# A nanobody against a bacterial excisionase

The surface that this nanobody covered on its target, an excisionase from Pseudomonadota, comprised two helical segments, a stretch of strand and the loops beside them. It mixed exposed aromatic side chains with charged ones.

Target sequence: MHTTTETTAPNRAPLPPVKRLATIEQVPAMYPFTAAALRDLKFRAHDRTNSRGETIKGNGTGPAGVWIQIGRKVLVDLDAFEAWIDSHRGQ

Starting nanobody: QVQLQESGGGLVQAGGSLRLSCAASGSILRDDSMTWYRQAPGKQREWVATMLSEGFIIYASSVEGRFTLSRDNAKNTVYLQMNSLKPEDTAVYYCNLFRNDQEYWGQGTQVTVSS

In silico complex, binder last:
């Protein structure tokens, strides 16, 4: 797990940042969102086309990097999610 | 199969207010999300506001502070209170319900804001 870095002064370097990731099922323990709410946000993450061929703009969570696909698993990047939440608060 | 019907649209002068209603044909469930979209002529349909599961509400930045979502569970209806309306708010407003990974749309109601 350690990355060896050359350090002369200061005497130690911090570890590389670790991405803060969670599954949709883990997020409700950390934030006031249900799994159902997160599935809705994921569903609308990108622009999509309805049955009439009209473009429906996404909610911005996709371009913001909130959802991370690793194989068949979907994870939430918690830093990106928090930033997205902050930009959409209802004051 | 859920059916949605919007109402309350109309013509209003800039600075005015309107309240849109979205009535669902059955109960609105705890895990449902209720969303308003709008579409101006020649533009993509864009998100306006969502009431997520457990009642958490998020707004598009363009309407923050001016629009307010609420719901009346006894009437299975969601409301969009639109204050301080601007000409750029002119659009057809669509109600949307998300349930079990599927969305349902209303037919839309026209809102026109004149200068």
């Amino acid at each position: 797990m350690h990355t060896t870095t050359e350090t002369t002064a200061p005497n130690r370097a911090p570890l590389p940042p670790v991405k803060r990731l969670a599954t949709i099922e883990q997020v409700p323990a950390m934030y006031p969102f249900t799994a159902a709410a997160l599935r809705d946000l994921k569903f609308r993450a990108h622009d999509r086309t309805n049955s009439r061929g009209e473009t429906i703009k996404g909610n911005g969570t996709g371009p913001a990097g909130v959802w991370i696909q690793i194989g068949r698993k979907v994870l939430v990047d918690l830093d990106a999610f928090e930033a997205w939440i902050d930009s959409h608060r209802g004051q | 199969q859920v059916q949605l019907q919007e109402s309350g649209g109309g013509l209003v002068q800039a600075g005015g207010s309107l309240r849109l209603s979205c009535a669902a044909s059955g109960s609105i469930l705890r895990d449902d999300s209720m969303t308003w979209y709008r579409q101006a002529p020649g533009k993509q349909r864009e998100w306006v506001a969502t009431m997520l599961s457990e009642g958490f509400i998020i707004y598009a930045s363009s309407v923050e502070g001016r629009f307010t979502l609420s719901r009346d569970n006894a009437k299975n209806t969601v409301y969009l209170q639109m204050n301080s309306l601007k000409p750029e708010d002119t659009a057809v407003y669509y109600c949307n319900l998300f349930r079990n990974d599927q969305e349902y749309w209303g037919q839309g109601t026209q809102v026109t804001v004149s200068s």

All structures and binding effects described here were computed, and none is an experimental observation. Residues are numbered sequentially along each chain, without an antibody numbering scheme. Every mutation was made in the nanobody, and each variant was compared with the template, meaning the best design up to that point.

At the outset, the binder's CDR1 and CDR3 faced the target helix running from A36 to R44. CDR2 reached the target's F33 and W84, while framework residues lay along its T55, I56 and K57.

## The contacts around target D40 and R44

The first variant combined L29→Y in CDR1 with T50→Q and I58→V in CDR2, and the modelled interface improved. Binder T50 had only grazed target D40, whereas the longer glutamine formed a hydrogen bond with it, and binder S33 gained one to the same residue. V58 kept the isoleucine's contact with target W84 and added H88. Position 29 had no persistent contact in either form. Better pairing of the acidic D40 may have helped, although no mutation could be credited individually. All three entered the template.

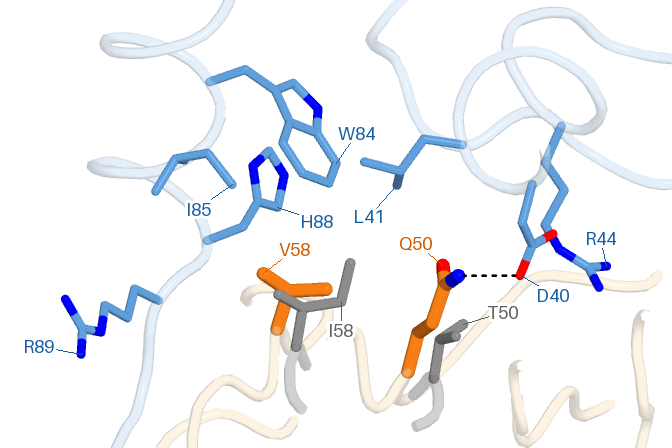
I58→V and T50→Q near target D40, W84 and H88, with old side chains in gray, new ones in orange and target residues in blue. Dashes in these pictures mark polar contacts in a single prediction; the discussion ignores those that don't recur across predictions.

Q50→M and S53→Y in CDR2, together with E103→Y in CDR3, were predicted to be severely damaging. The variant could not be placed reliably on the target. Methionine lacked the amide that had bonded to target D40, and tyrosine added bulk where S53 had skimmed P32 and F33. Replacing E103 removed salt bridges to target R44 and R48. Any of these could have been responsible.

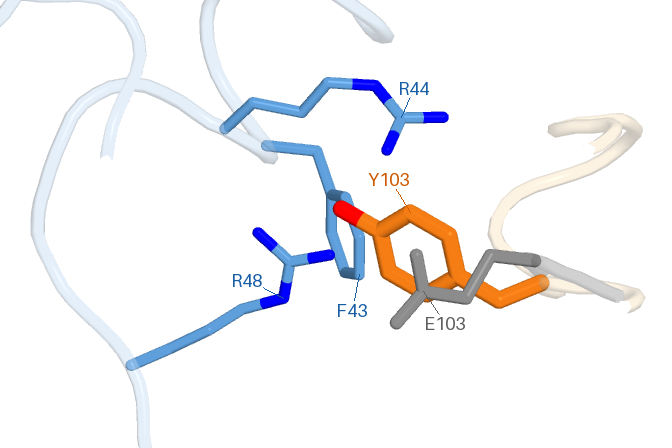
E103→Y beside target F43, R44 and R48, overlaid on the template's pose.

With N96→Q alone, in CDR3, the modelled interface deteriorated sharply. The asparagine had formed a hydrogen bond with target R44, and the variant had no well-defined binding mode. Glutamine offers the same amide one methylene further out, which suggested that this site depended on reach as well as chemistry.

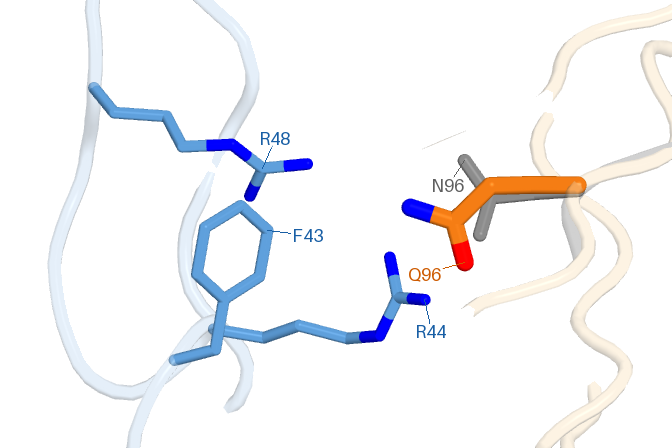
N96→Q near target F43, R44 and R48, overlaid on the template's pose.

The next variant paired S33→T with two reversions, Q50→T and V58→I, and was predicted to be highly damaging. Its position on the target became uncertain. Binder S33 and Q50 had both bonded to target D40, and V58 had rested against W84 and H88. Since T50 and I58 had been accommodated in the starting design, the extra methyl group at position 33 was a plausible suspect, but it was never tested alone.

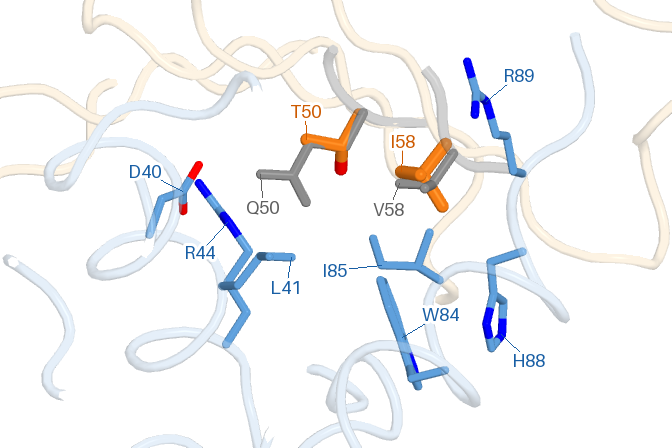
V58→I and Q50→T near target D40, W84 and H88, overlaid on the template's pose.

## CDR3 and CDR2 along the F33 to R48 segment

Shortening E103→D made the modelled interface much worse. The glutamate had lain against target F43 while forming salt bridges with R44 and R48, but no dependable complex emerged with aspartate. The charge was unchanged, so the shorter side chain probably could not reach the arginines in the same way.

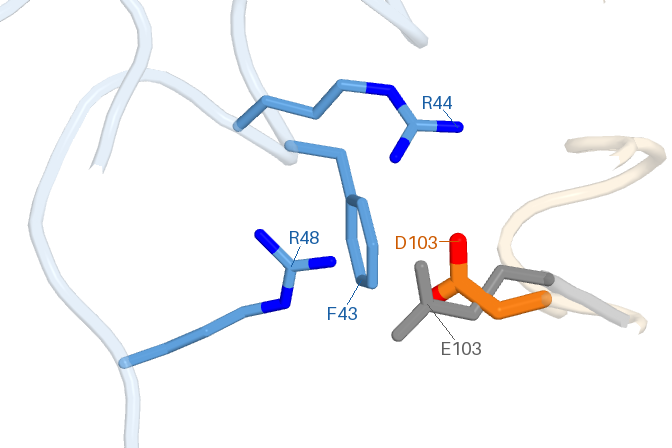
E103→D beside target F43, R44 and R48, overlaid on the template's pose.

F98→L, also in CDR3, was predicted to do considerable damage. The phenyl ring had covered target R39, D40 and F43, and without it the binding mode was unresolved. Leucine is hydrophobic too, but its smaller, branched side chain may have been a poor substitute for a flat ring on this helix.

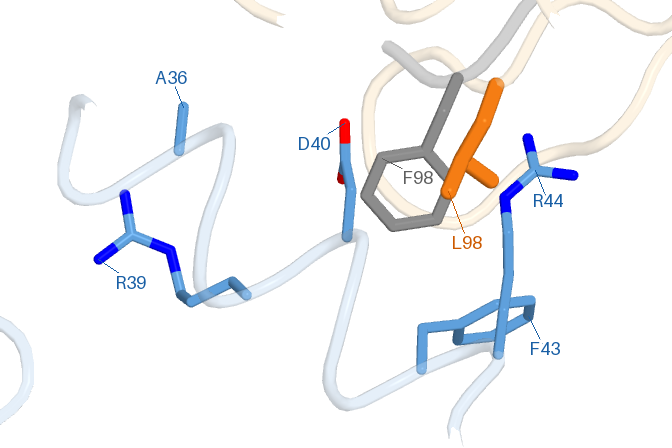
F98→L with target R39, D40 and F43.

Three CDR2 mutations, L52→R, S53→N and G55→L, brought a steep deterioration in the model. No convincing arrangement of the two proteins remained. Binder L52 had nestled against target F33 and L41, a hydrophobic patch likely to disfavor arginine. S53 had made only slight contact and G55 no lasting one, though replacing glycine can strain a turn. The three effects could not be separated.

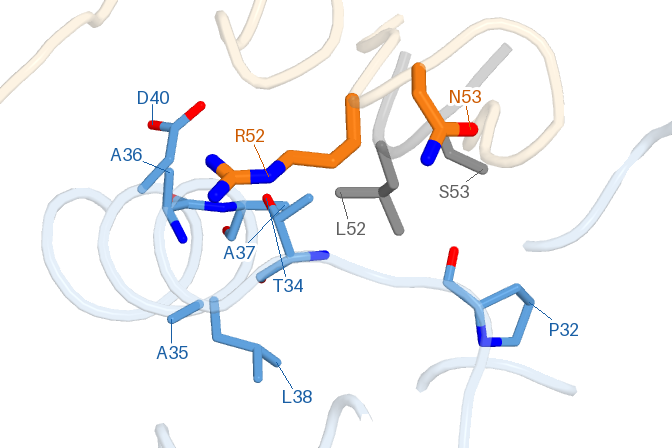
L52→R and S53→N near target P32, T34, A37 and D40, overlaid on the template's pose.

S53→M and F56→E in CDR2, combined with F98→I, were likewise predicted to be very damaging. Binder F56 had contacted target F33, I85 and R89, F98 had covered the helix around F43, and S53 had been peripheral. The variant lacked a trustworthy pose, perhaps because it gave up two aromatic contacts at once.

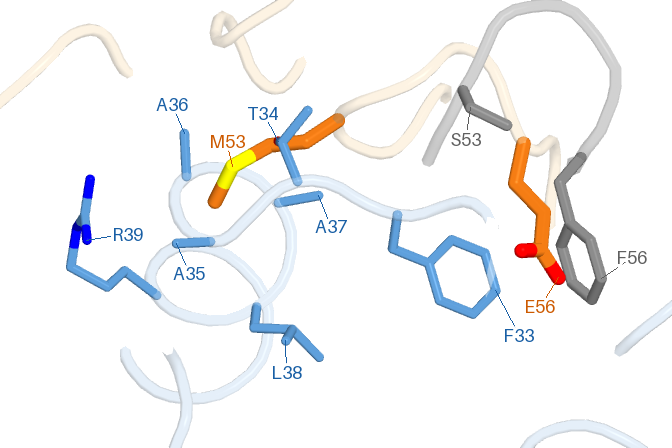
F56→E and S53→M near target F33, T34 and A37, overlaid on the template's pose.

When F98→W was made alone, the modelled interface deteriorated greatly. Nothing reliable replaced the contacts with target R39, D40 and F43. Tryptophan is aromatic but larger, so this result and that for leucine together suggested a need for phenylalanine's particular size and shape.

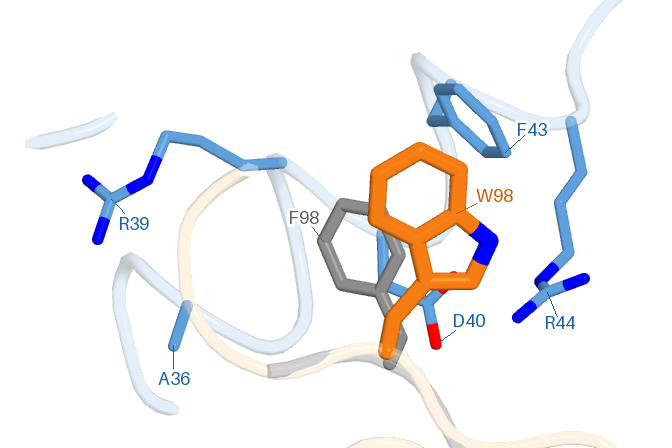
F98→W beside target R39, D40 and F43, overlaid on the template's pose.

## CDR2 and the target's C-terminal end

Y59→V, at the end of CDR2, was predicted to be strongly advantageous. The tyrosine had only brushed target H88 and G90. Valine sat against G90, and its backbone formed a hydrogen bond with that of H88, while binder I57 gained a backbone bond to G90. Elsewhere, binder Y37 came to rest against target R44, and F98 lost its contact with R39.

Because the new bonds involved main-chain atoms, valine's role was probably indirect. A compact side chain that favors an extended backbone may have let the two chains draw together. This variant became the template.

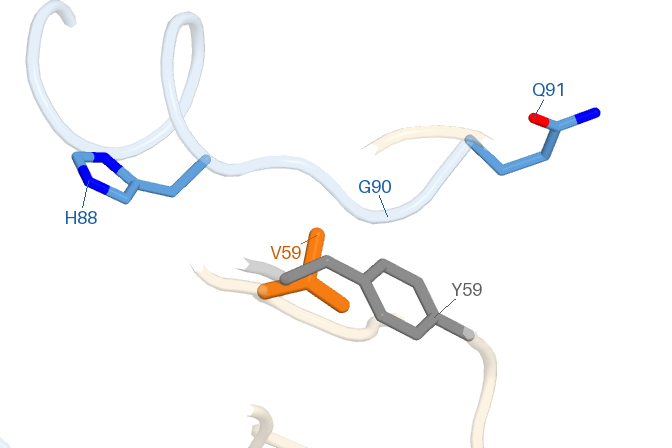
Y59→V beside target H88, G90 and Q91.

The combination of F56→T, N96→Y and F98→Y caused a major deterioration of the modelled interface. The nanobody no longer had a clear placement. Threonine removed the ring that had met target F33, I85 and R89. The tyrosines replaced the small amide bonded to R44 and added a hydroxyl to the ring on D40 and F43. Lost packing and crowding were both possible causes.

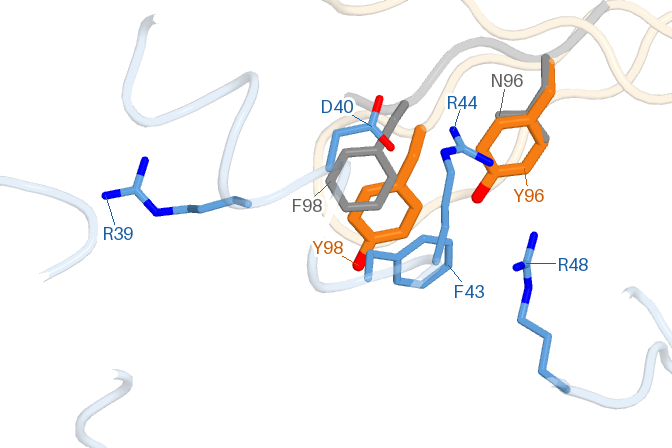
F98→Y and N96→Y near target D40, F43 and R44, overlaid on the template's pose.

For L52→I, I57→F and F98→L together, the prediction was again of heavy damage. Here the nanobody shifted on the target. Position 52 left target F33 and L41 for a glancing contact with I70, and position 57 exchanged its backbone bond to G90 for faint contacts with E6 and T8. Position 98 moved from D40 and F43 to R72. Binder D31 also lost target A36, and F56 lost I85 and R89. F98→L had been damaging alone in the earlier template, so the other two mutations could not be judged.

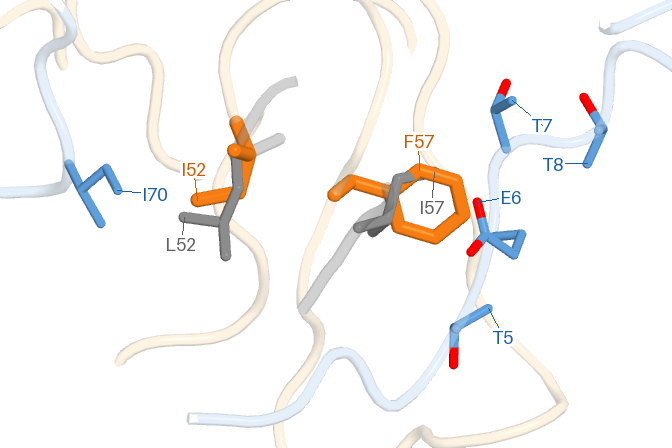
I57→F and L52→I near target E6, T8 and I70, with the previous binder overlaid on the new pose.

## The patches around target F33 and F43

On its own, F56→E was predicted to be profoundly damaging. The ring's contacts with target F33, I85 and R89 gave way to an indeterminate pose. Glutamate might in principle have paired with R89, but the result suggested that covering the nonpolar F33 and I85 mattered more.

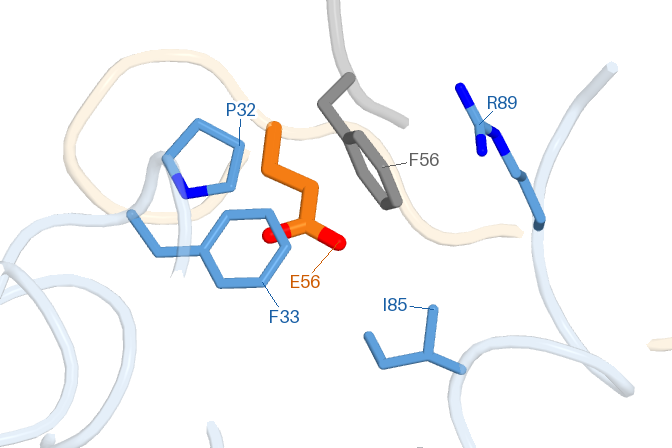
F56→E near target F33, I85 and R89, overlaid on the template's pose.

The modelled interface also deteriorated substantially with S33→R, F56→Y and I57→N. No credible complex was obtained. Arginine replaced the small serine bonded to target D40, where it may have been too bulky despite its complementary charge. Tyrosine brought a hydroxyl toward F33 and I85, and asparagine may have unsettled the backbone bonded to G90. None of these explanations was tested separately.

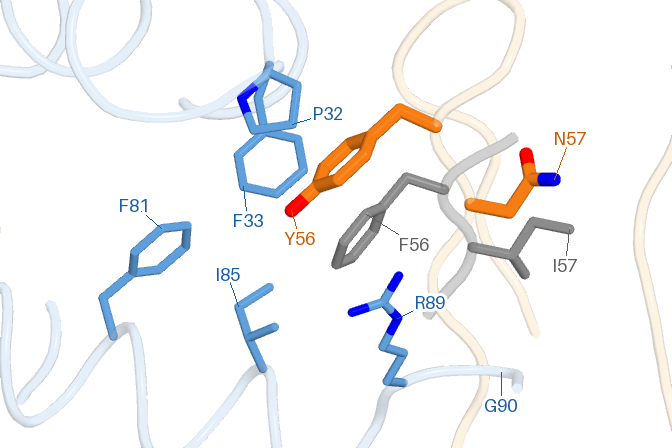
F56→Y and I57→N near target F33, I85, R89 and G90, overlaid on the template's pose.

F98→K carried a large predicted penalty. The contacts with target D40 and F43 were not replaced by any well-supported arrangement. Lysine offered a charge opposite to that of D40, but it lacked the ring shape that this site appeared to require.

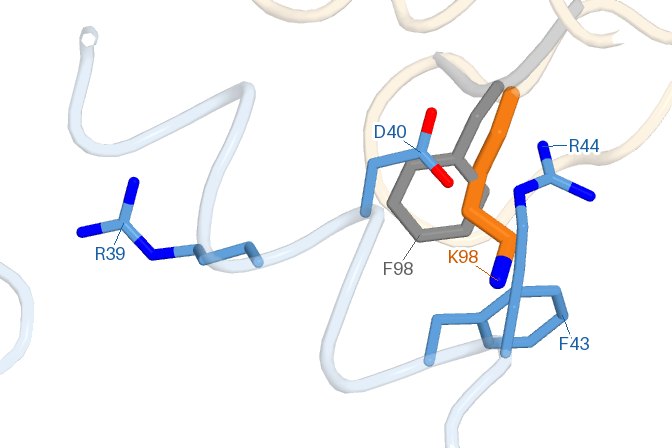
F98→K beside target R39, D40, F43 and R44, overlaid on the template's pose.

Introducing D31→L in CDR1 along with L52→Y and E103→Y left the modelled interface far poorer. The nanobody's orientation was uncertain. Binder D31 had touched target A36, L52 had fitted against F33 and L41, and E103 had paired with R44 and R48. Losing those salt bridges was a likely contributor, although the larger ring at position 52 may also have interfered.

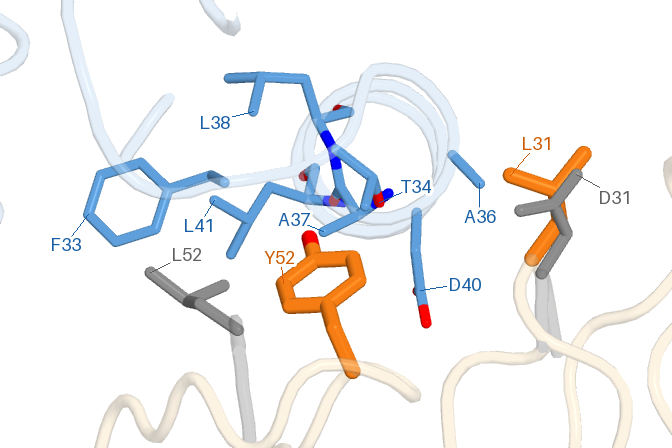
L52→Y and D31→L near target F33, A36 and L41, overlaid on the template's pose.

F56→D was predicted to be seriously damaging. As with glutamate, no secure pose survived the loss of the ring from target F33, I85 and R89. Neither length of acidic side chain appeared to suit this largely hydrophobic site.

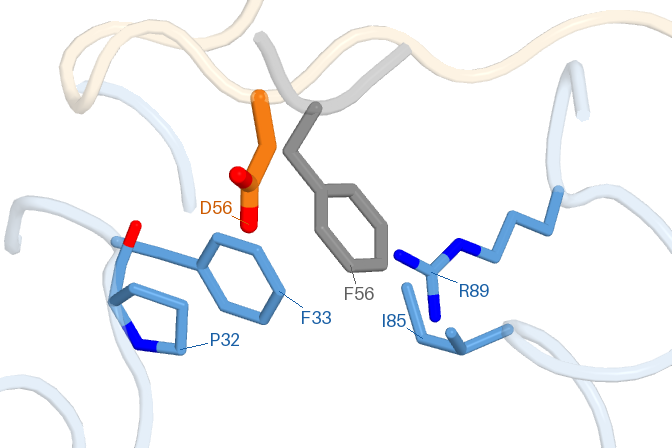
F56→D near target F33, I85 and R89, overlaid on the template's pose.

## The complex as a whole

The best design carried L29→Y, T50→Q, I58→V and Y59→V. Its interface was modelled with confidence and was predicted to be far better than that of the starting nanobody.

Final sequence: QVQLQESGGGLVQAGGSLRLSCAASGSIYRDDSMTWYRQAPGKQREWVAQMLSEGFIVVASSVEGRFTLSRDNAKNTVYLQMNSLKPEDTAVYYCNLFRNDQEYWGQGTQVTVSS

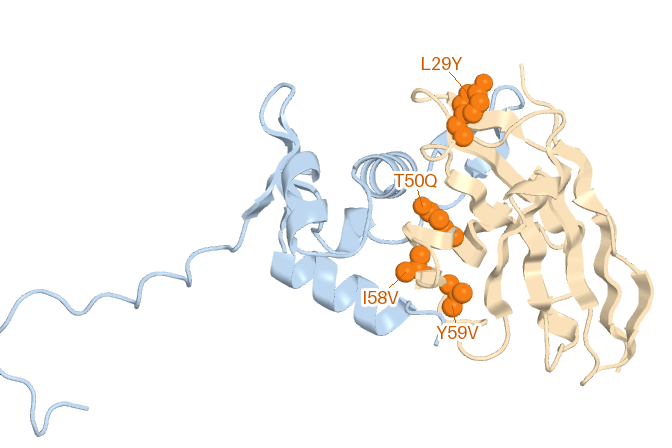
The final complex, with the target in pale blue, the binder in pale orange and the side chains that differ from the start as orange spheres.

## What the target asked of a binder

On the helix bearing target D40, F43 and R44, the predictions favored precise side-chain lengths and shapes. Single mutations supported asparagine at binder position 96, phenylalanine at 98 and glutamate at 103, the last pairing with both R44 and R48. Binder S33 bonded to D40, while T35 and Y37 also bonded to R44. Q50 arrived in an advantageous combination, but its bond to D40 was not among the final model's contacts.

On the neighboring hydrophobic surface, the predictions favored F56 against target F33 and I85, accompanied by L52 on F33 and L41 and by V58 on W84 and H88. The clearest gain came from compact valine at position 59, with backbone bonds from binder I57 and V59 to target G90 and H88. The framework, never varied, added backbone bonds from R45 to target T55 and K57, and contacts from W47 and W105.

The changes to avoid, according to these models, were acids at position 56, a smaller, larger or charged replacement for F98, and lengthening N96 or shortening E103. Even substitutions that looked conservative were predicted to be damaging at those CDR3 positions.